# Mutating a minibinder against a probable molybdenum cofactor guanylyltransferase

The target is a probable molybdenum cofactor guanylyltransferase from a Planctomycetota bacterium.

Target sequence: MGVSAVILAGGRATRMQGEKPLRLLKGRTLLQHSNDLVAPLADEIIVASGTRNLDLPDGAISAPDSPGFTGQGPLAGILAGLNTASHEHIIVLACDLPNLPLALLQRMLDRLADTSCCWCEHSGHPEPLAAAVRKTPAKAIIDEALKAGQNKVMPCWLGLPHRILGEADLTEFQPLQQTFANINTLQDLEAQEGSNNEA

Starting binder sequence: MGRLLRKLRKALRRTADENPNATEPSLEAEYDAHFMGFKRKAERQLDEATGGRASEEAKRELQRELARIYEEVKAEFFAYAEEVKNQ

A model of the two together, with the target as the first chain:
Amino acid sequence: MGVSAVILAGGRATRMQGEKPLRLLKGRTLLQHSNDLVAPLADEIIVASGTRNLDLPDGAISAPDSPGFTGQGPLAGILAGLNTASHEHIIVLACDLPNLPLALLQRMLDRLADTSCCWCEHSGHPEPLAAAVRKTPAKAIIDEALKAGQNKVMPCWLGLPHRILGEADLTEFQPLQQTFANINTLQDLEAQEGSNNEA
Amino acid sequence: MGRLLRKLRKALRRTADENPNATEPSLEAEYDAHFMGFKRKAERQLDEATGGRASEEAKRELQRELARIYEEVKAEFFAYAEEVKNQ
């Protein structure tokens, strides 16, 4: 079964704090880190570029926001990616989570045998922008949501047959605070010279 | 297959470089995820090269090759991860 990865790198500069997909981490952009993370699992990599014109990793495909849904946040970017995707099994990944392990993404993909959507939750916090989905039902629920003026991802995921990976499912990925640390959190940890997960 | 194998090794070395303090269970999970992706791509290459008509002998030969690669590359990955840990 083929896999398409949709990397979320869009949105207006102010929403993404400007240049977040182009921010460097250990000499590579966050976009490049995300591409390298998903490449072993993906047969196709799509960058949901929003309204930006980005230099893409080699072989990646750009998916700008669709007319009519421009600038409506991550949900619009996901829809653009799903409309471009060739495969039914999808990884959706925000580029600001550089520490995610490949094995966690694979585990979410494995759940698509029995469901249409899988994401993680840790310490009561869902991570909806690191998810596996089936393309066809996800496109349908997202298109309906956007046409109704609803632009939040979680209601769409909750409206699909789904599985949530909780802490009992994620024991080999501890500490979860490091695994799910976003780029801003990692920079705070580096400033303290504390231990960090160097993705 | 040679190109896929080079990509597998490169991605595994990057994984080890970026996770010098990873536990053995974490590294095993990462290895198996990387190998699963490699295996799927190798199987697709055979399917494409034969137009979906690969003989049973060709399929068995691929599975024997994949089994050999699994053990060889796993040993390489863990040896490399150990070197990284000792730096």

All structures and binding effects described here are computed predictions, not measurements.

## Candidate 1: Lys41 to Leu

Binder Lys41, in helix 2, hydrogen-bonds to the backbone of target Ala39 and Ala42. Briefly, what is leucine here predicted to do to binding?

Result: It impairs predicted binding greatly, and the starting design remains the parent sequence, the best so far. No reliable bound arrangement emerges. Leucine's side chain cannot donate hydrogen bonds, a likely reason for the loss.

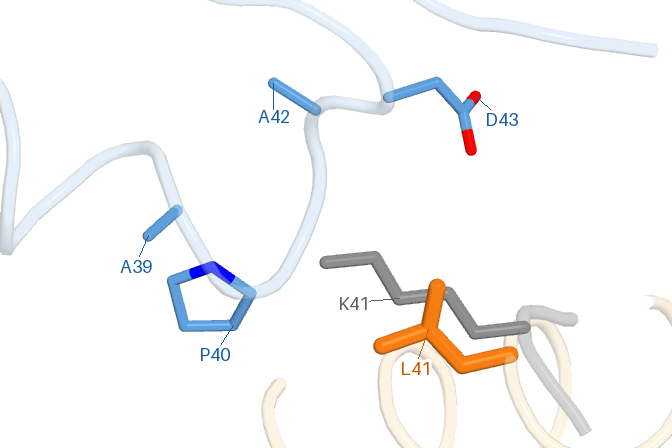
Binder Lys41 (gray) to Leu (orange), with target Ala39, Pro40, Ala42 and Asp43 in blue. The close-ups each come from a single predicted structure, whose polar contacts are dashed; some don't hold up in repeat predictions, and the text doesn't count them.

## Candidate 2: Glu30 to Ala

Binder Glu30, in helix 2, rests against target Pro101 and Leu102 and hydrogen-bonds to the backbone of Leu102 and Ala103. Does the alanine variant outperform the parent sequence in predicted binding?

Result: No, it underperforms badly and cannot be placed on the target with confidence. Target Leu102 and Ala103 begin a helix, where exposed backbone NH groups probably welcome the carboxylate that alanine lacks.

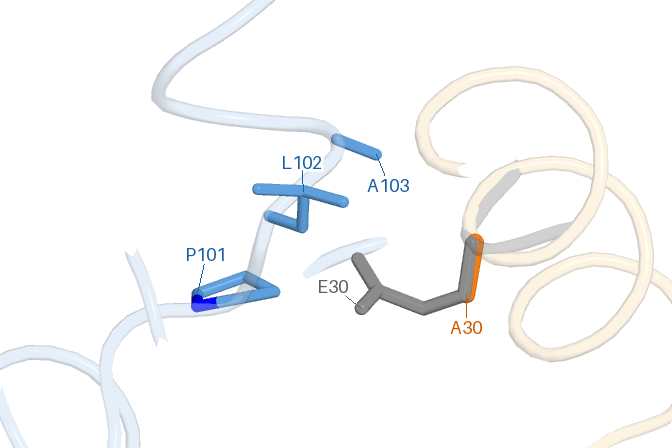
Glu30 to Ala, overlaid on the parent's pose beside target Pro101, Leu102 and Ala103.

## Candidate 3: Lys41 to Asn

Asparagine replaces the binder lysine that bonds to the backbone of target Ala39 and Ala42. At your best estimate, does this strengthen, weaken or preserve binding?

Result: It weakens binding sharply, by this prediction, and leaves the complex uncertain. Asparagine can donate hydrogen bonds yet fails as leucine does, suggesting that lysine's reach or positive charge matters.

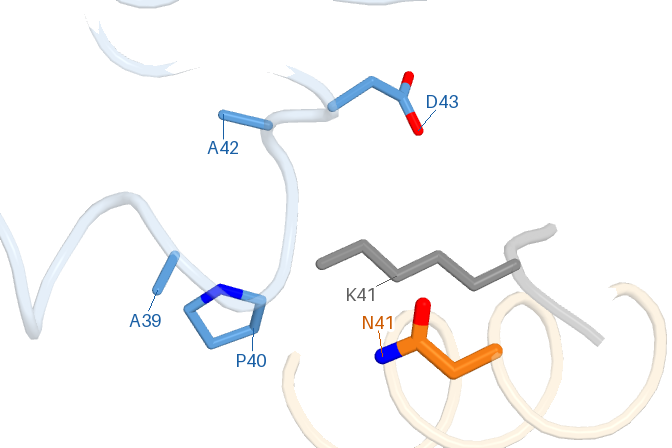
Lys41 to Asn, with target Ala39, Pro40, Ala42 and Asp43.

## Candidate 4: Glu30 to Arg

Arginine replaces binder Glu30, which contacts target Pro101, Leu102 and Ala103. Where does this variant land relative to the parent sequence?

Result: Far below it in predicted binding, with no dependable pose. Arginine is a positively charged hydrogen-bond donor, probably a poor partner for backbone NH groups that need an acceptor.

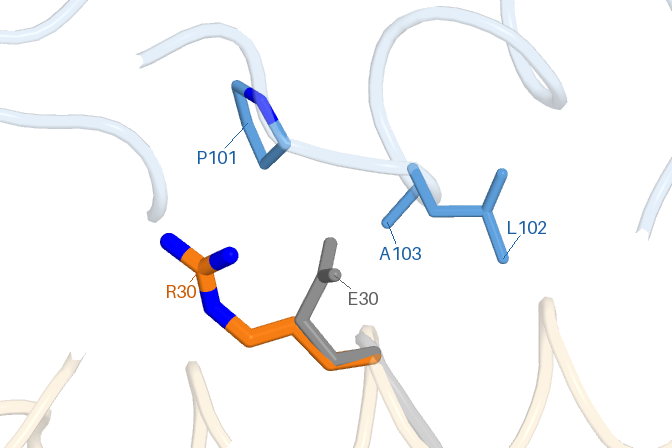
Glu30 to Arg, overlaid on the parent's pose beside target Pro101, Leu102 and Ala103.

## Candidate 5: Lys7 to Asn

Binder Lys7, in helix 1, has no consistent contact with the target. Is complex formation favoured or disfavoured by asparagine here?

Result: Strongly favoured, in the prediction, and Asn7 joins the parent sequence. It makes no lasting target contact either, so the contacts do not explain the gain.

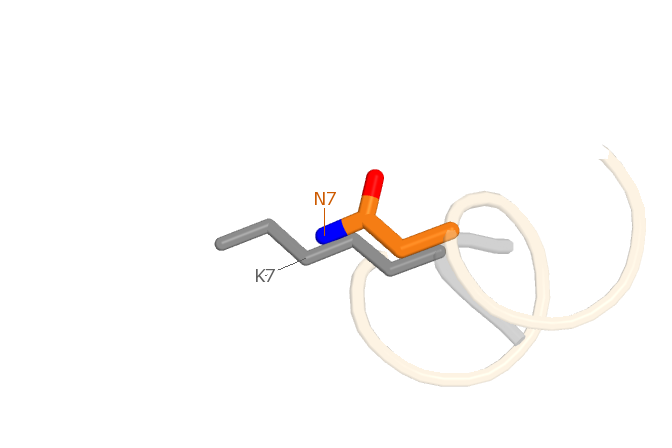
Lys7 to Asn, with no target residue close enough to draw.

## Candidate 6: Glu24 to Leu

Binder Glu24, in helix 2, has no regular partner on the target. Is leucine likely to make the binder stickier?

Result: No, predicted binding is about the same, and Glu24 stays. Leucine also finds no partner, which may be why the swap matters little.

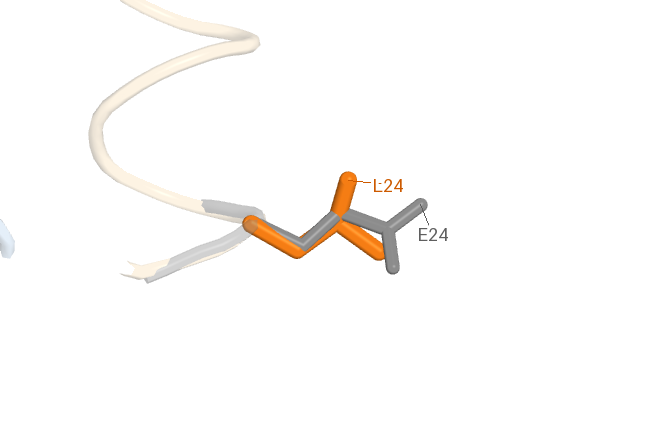
Glu24 to Leu, with no target residue in drawing range.

## Candidate 7: Phe38 to Val

Binder Phe38, in helix 2, only grazes target Pro40. In brief, how is valine expected to affect binding?

Result: It impairs predicted binding, so Phe38 stays. Valine makes no steady target contact, and binder His34 loses its packing against target Pro40. The large ring may help hold that neighbour in position.

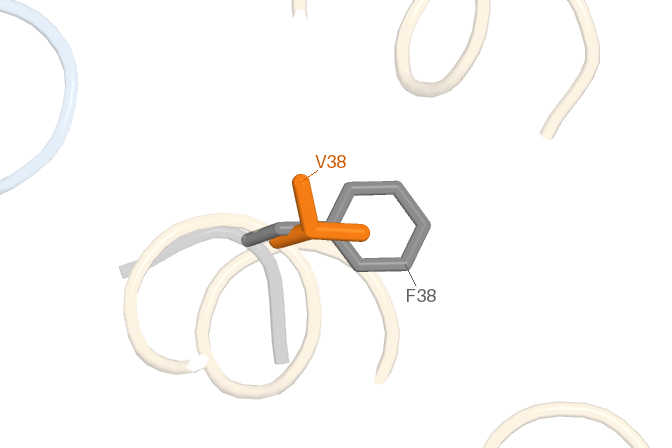
Phe38 to Val, with no target residue near enough to show.

## Candidate 8: Ser26 to Phe

Binder Ser26, in helix 2, lightly brushes target Glu172. Does the phenylalanine variant outperform the parent sequence in predicted binding?

Result: Yes, by a wide margin, and Phe26 is carried forward with Asn7. The ring settles against target Pro101 and Phe173, both in loops. It probably buries a nonpolar patch that small, polar serine leaves uncovered.

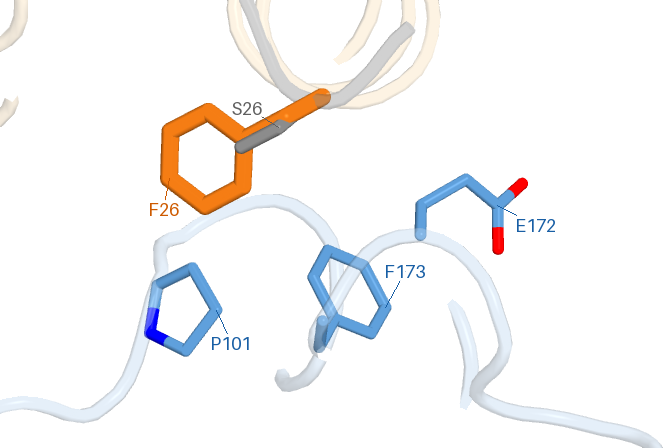
Ser26 to Phe, with target Pro101, Glu172 and Phe173.

## Candidate 9: Glu24 to Leu, alongside Phe26

In the new parent sequence, binder Glu24 still lacks a steady target contact. Would you estimate that leucine now strengthens, weakens or preserves binding?

Result: It preserves binding, by this prediction, and is not kept. Leu24 again stays off the target, suggesting that this position lies outside the interface in both backgrounds.

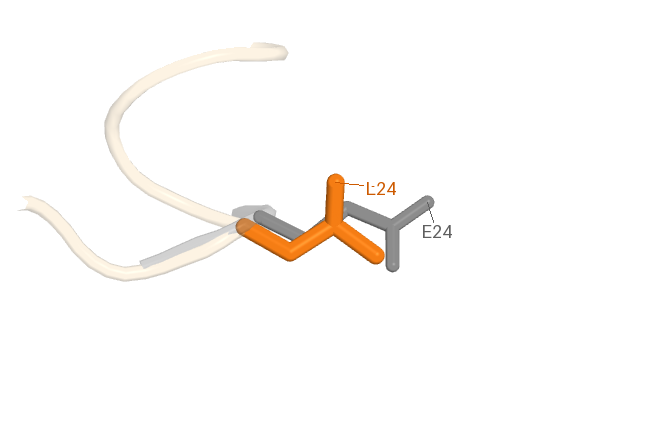
Glu24 to Leu, with no target residue close enough to appear.

## Candidate 10: Glu30 to Asp

Binder Glu30 lies against target Pro101 and Leu102 while bonding to the backbone of Leu102 and Ala103. Where does the aspartate variant land relative to the parent sequence?

Result: Below it in predicted binding. Aspartate keeps the backbone hydrogen bonds but loses the packing, although binder Ala33 gains contact with target Gln106. The carboxylate seems to secure the pose, while glutamate's extra methylene improves the fit.

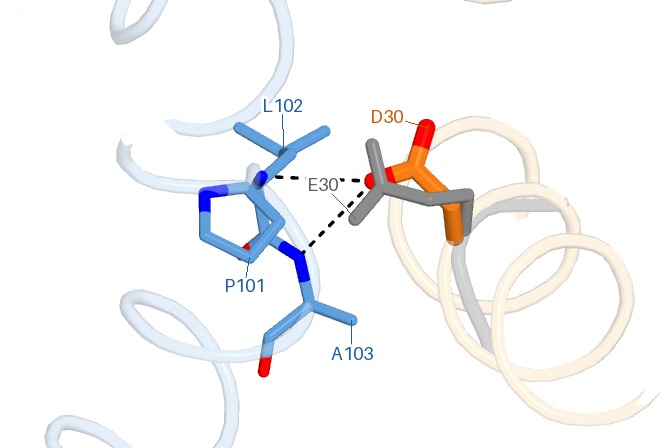
Glu30 to Asp, with target Pro101, Leu102 and Ala103.

## Candidate 11: Arg40 to Gln

In the parent sequence, binder Arg40 in helix 2 hydrogen-bonds to the backbone of target Leu41. Does glutamine favour or disfavour complex formation?

Result: Formation is predicted to be disfavoured, and Arg40 stays. Glutamine holds no target contact, and binder Met36 no longer rests on target Gln106. The shorter, neutral side chain probably cannot reach the backbone carbonyl.

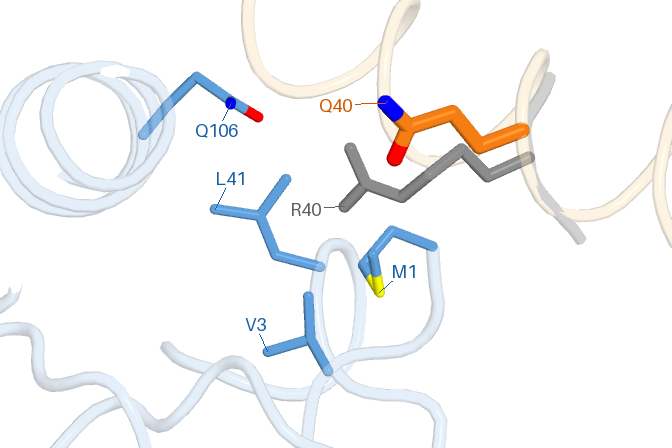
Arg40 to Gln, with target Met1, Val3, Leu41 and Gln106.

## Candidate 12: Arg44 to Leu

Binder Arg44, in helix 2, lies against target Asp43 and forms a salt bridge with it. Is leucine likely to make the binder stickier?

Result: No, predicted binding is essentially unchanged, and the parent sequence stands. Leucine loses the contact with Asp43. The bridge apparently adds little, perhaps because water competes for both charges.

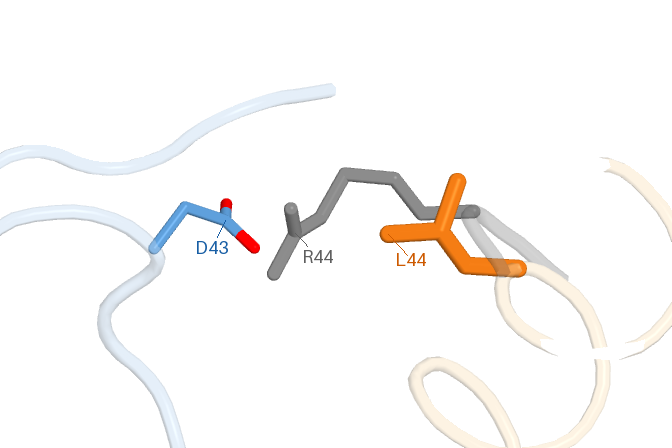
Arg44 to Leu, with target Asp43.

## Candidate 13: Arg14 to Pro

Binder Arg14, in helix 1, touches target Arg28 and Asp36, sitting near the like charge of the first and forming a salt bridge with the second. Briefly, what is proline predicted to do to binding?

Result: It impairs predicted binding and is not kept. Those contacts vanish, and binder Ala29 loses its packing against target Phe173. Proline also disrupts helices, so lost contacts, a distorted backbone or both could be responsible.

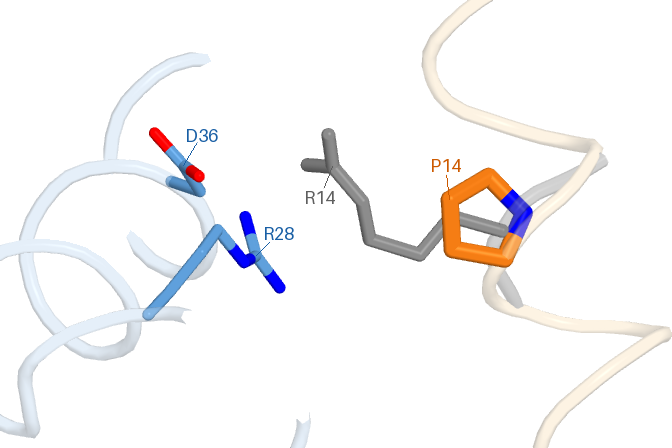
Arg14 to Pro, with target Arg28 and Asp36.

## Candidate 14: Gly37 to Tyr

Binder Gly37, in helix 2, makes only glancing contact with target Pro40. Does the tyrosine variant outperform the parent sequence in predicted binding?

Result: No, they perform alike, and Gly37 stays. Tyrosine lies against target Pro40, Leu41, Leu102 and Gln106 and hydrogen-bonds to Gln106, while binder Pro25 meets target Glu172. However, binder His34 leaves target Pro40, and binder Arg40 and Lys41 lose their bonds to the backbone of target Leu41 and Ala39, respectively. The gains and losses plausibly cancel.

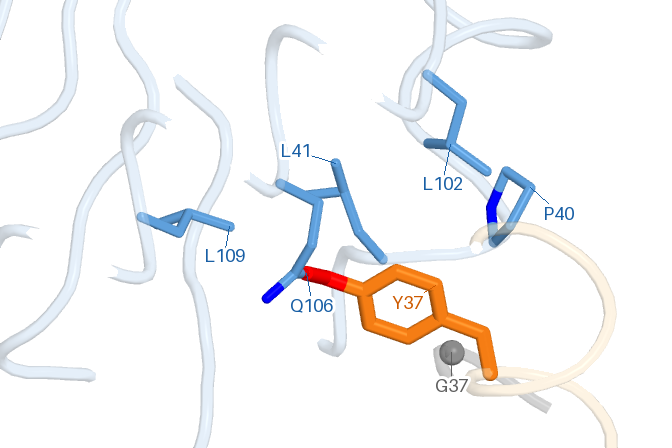
Gly37 to Tyr, with target Pro40, Leu41, Leu102, Gln106 and Leu109.

## Candidate 15: Arg44 to Asn

Asparagine replaces binder Arg44, the salt-bridge partner of target Asp43. What is your best estimate: is binding strengthened, weakened or preserved?

Result: Preserved, by this prediction, leaving the parent sequence unchanged. Asparagine only skims Asp43. Together with the leucine variant, this suggests that the bridge is dispensable.

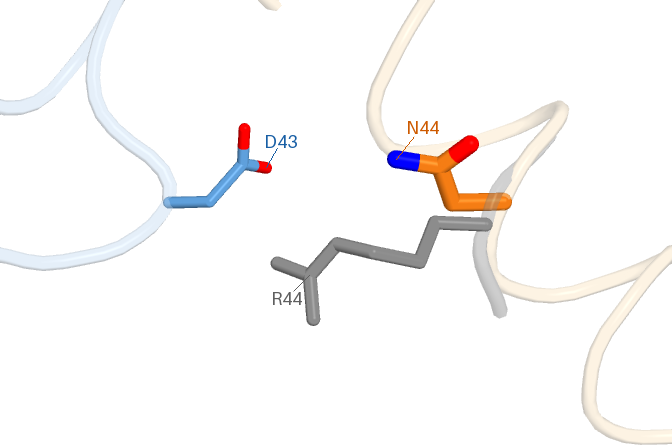
Arg44 to Asn, with target Asp43.

## Candidate 16: Arg60 to Glu

Binder Arg60, in helix 3, makes no persistent target contact. Where does the glutamate variant land relative to the parent sequence?

Result: On par in predicted binding, so Arg60 stays. Glutamate does not engage the target either, which probably explains why the charge reversal is tolerated.

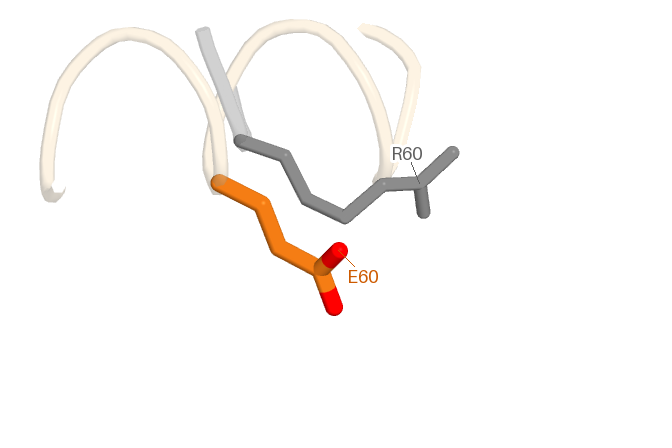
Arg60 to Glu, with no target residue near enough to draw.

## Candidate 17: Glu30 to Tyr

Tyrosine replaces binder Glu30, which meets target Pro101, Leu102 and Ala103. Is complex formation favoured or disfavoured by this mutation?

Result: Strongly disfavoured, in the prediction, with no trustworthy bound structure. Like alanine and arginine, tyrosine lacks the carboxylate that this site appears to need, and its bulk may also interfere.

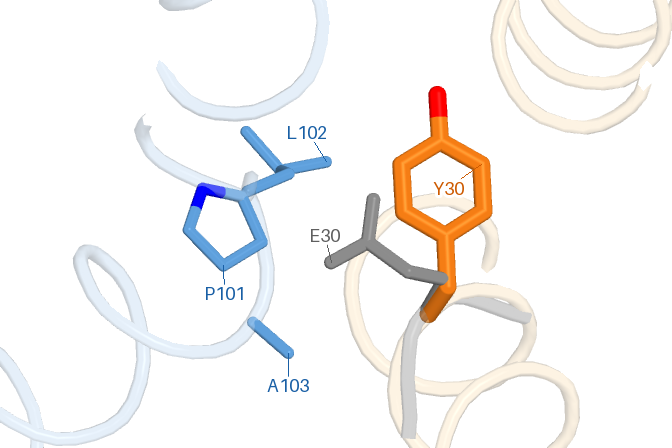
Glu30 to Tyr, overlaid on the parent's pose beside target Pro101, Leu102 and Ala103.

## What this target wants from a binder

The best design carries Lys7 to Asn and Ser26 to Phe. It is predicted to bind far better than the start, with a confidently modelled interface.

Final binder sequence: MGRLLRNLRKALRRTADENPNATEPFLEAEYDAHFMGFKRKAERQLDEATGGRASEEAKRELQRELARIYEEVKAEFFAYAEEVKNQ

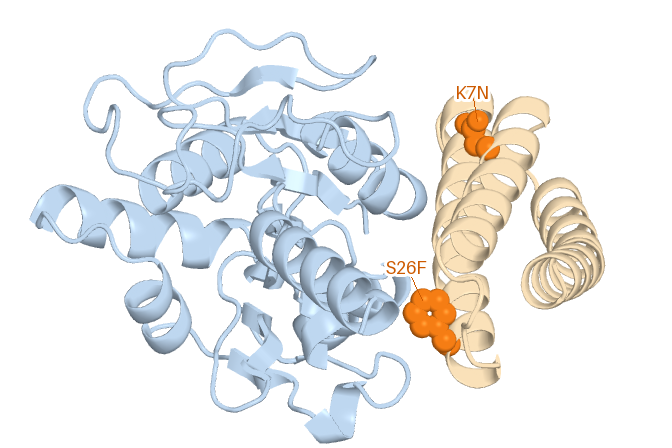
The final complex, with the target pale blue, the binder pale orange and the side chains of binder Asn7 and Phe26 as orange spheres.

The predictions favour an interface carried mainly by binder helix 2. Position 30 prefers glutamate, which both packs and bonds to the backbone of target Leu102 and Ala103. Position 26 benefits from an aromatic ring against target Pro101 and Phe173. Long, positive donors, binder Arg40 and Lys41, suit the target backbone at Ala39, Leu41 and Ala42. Binder Ala29, Ala33, His34 and Met36 add packing, and Glu18 pairs with target Arg28, but none of these is tested by mutation.

The predictions also favour binder Asn7 and Phe38 despite their having little or no target contact. They argue against replacing Glu30, even with aspartate, putting shorter neutral residues at 40 or 41, or placing proline at 14. The mutations tried at binder positions 24, 44 and 60 make little difference, and tyrosine at 37 appears only to trade old contacts for new ones.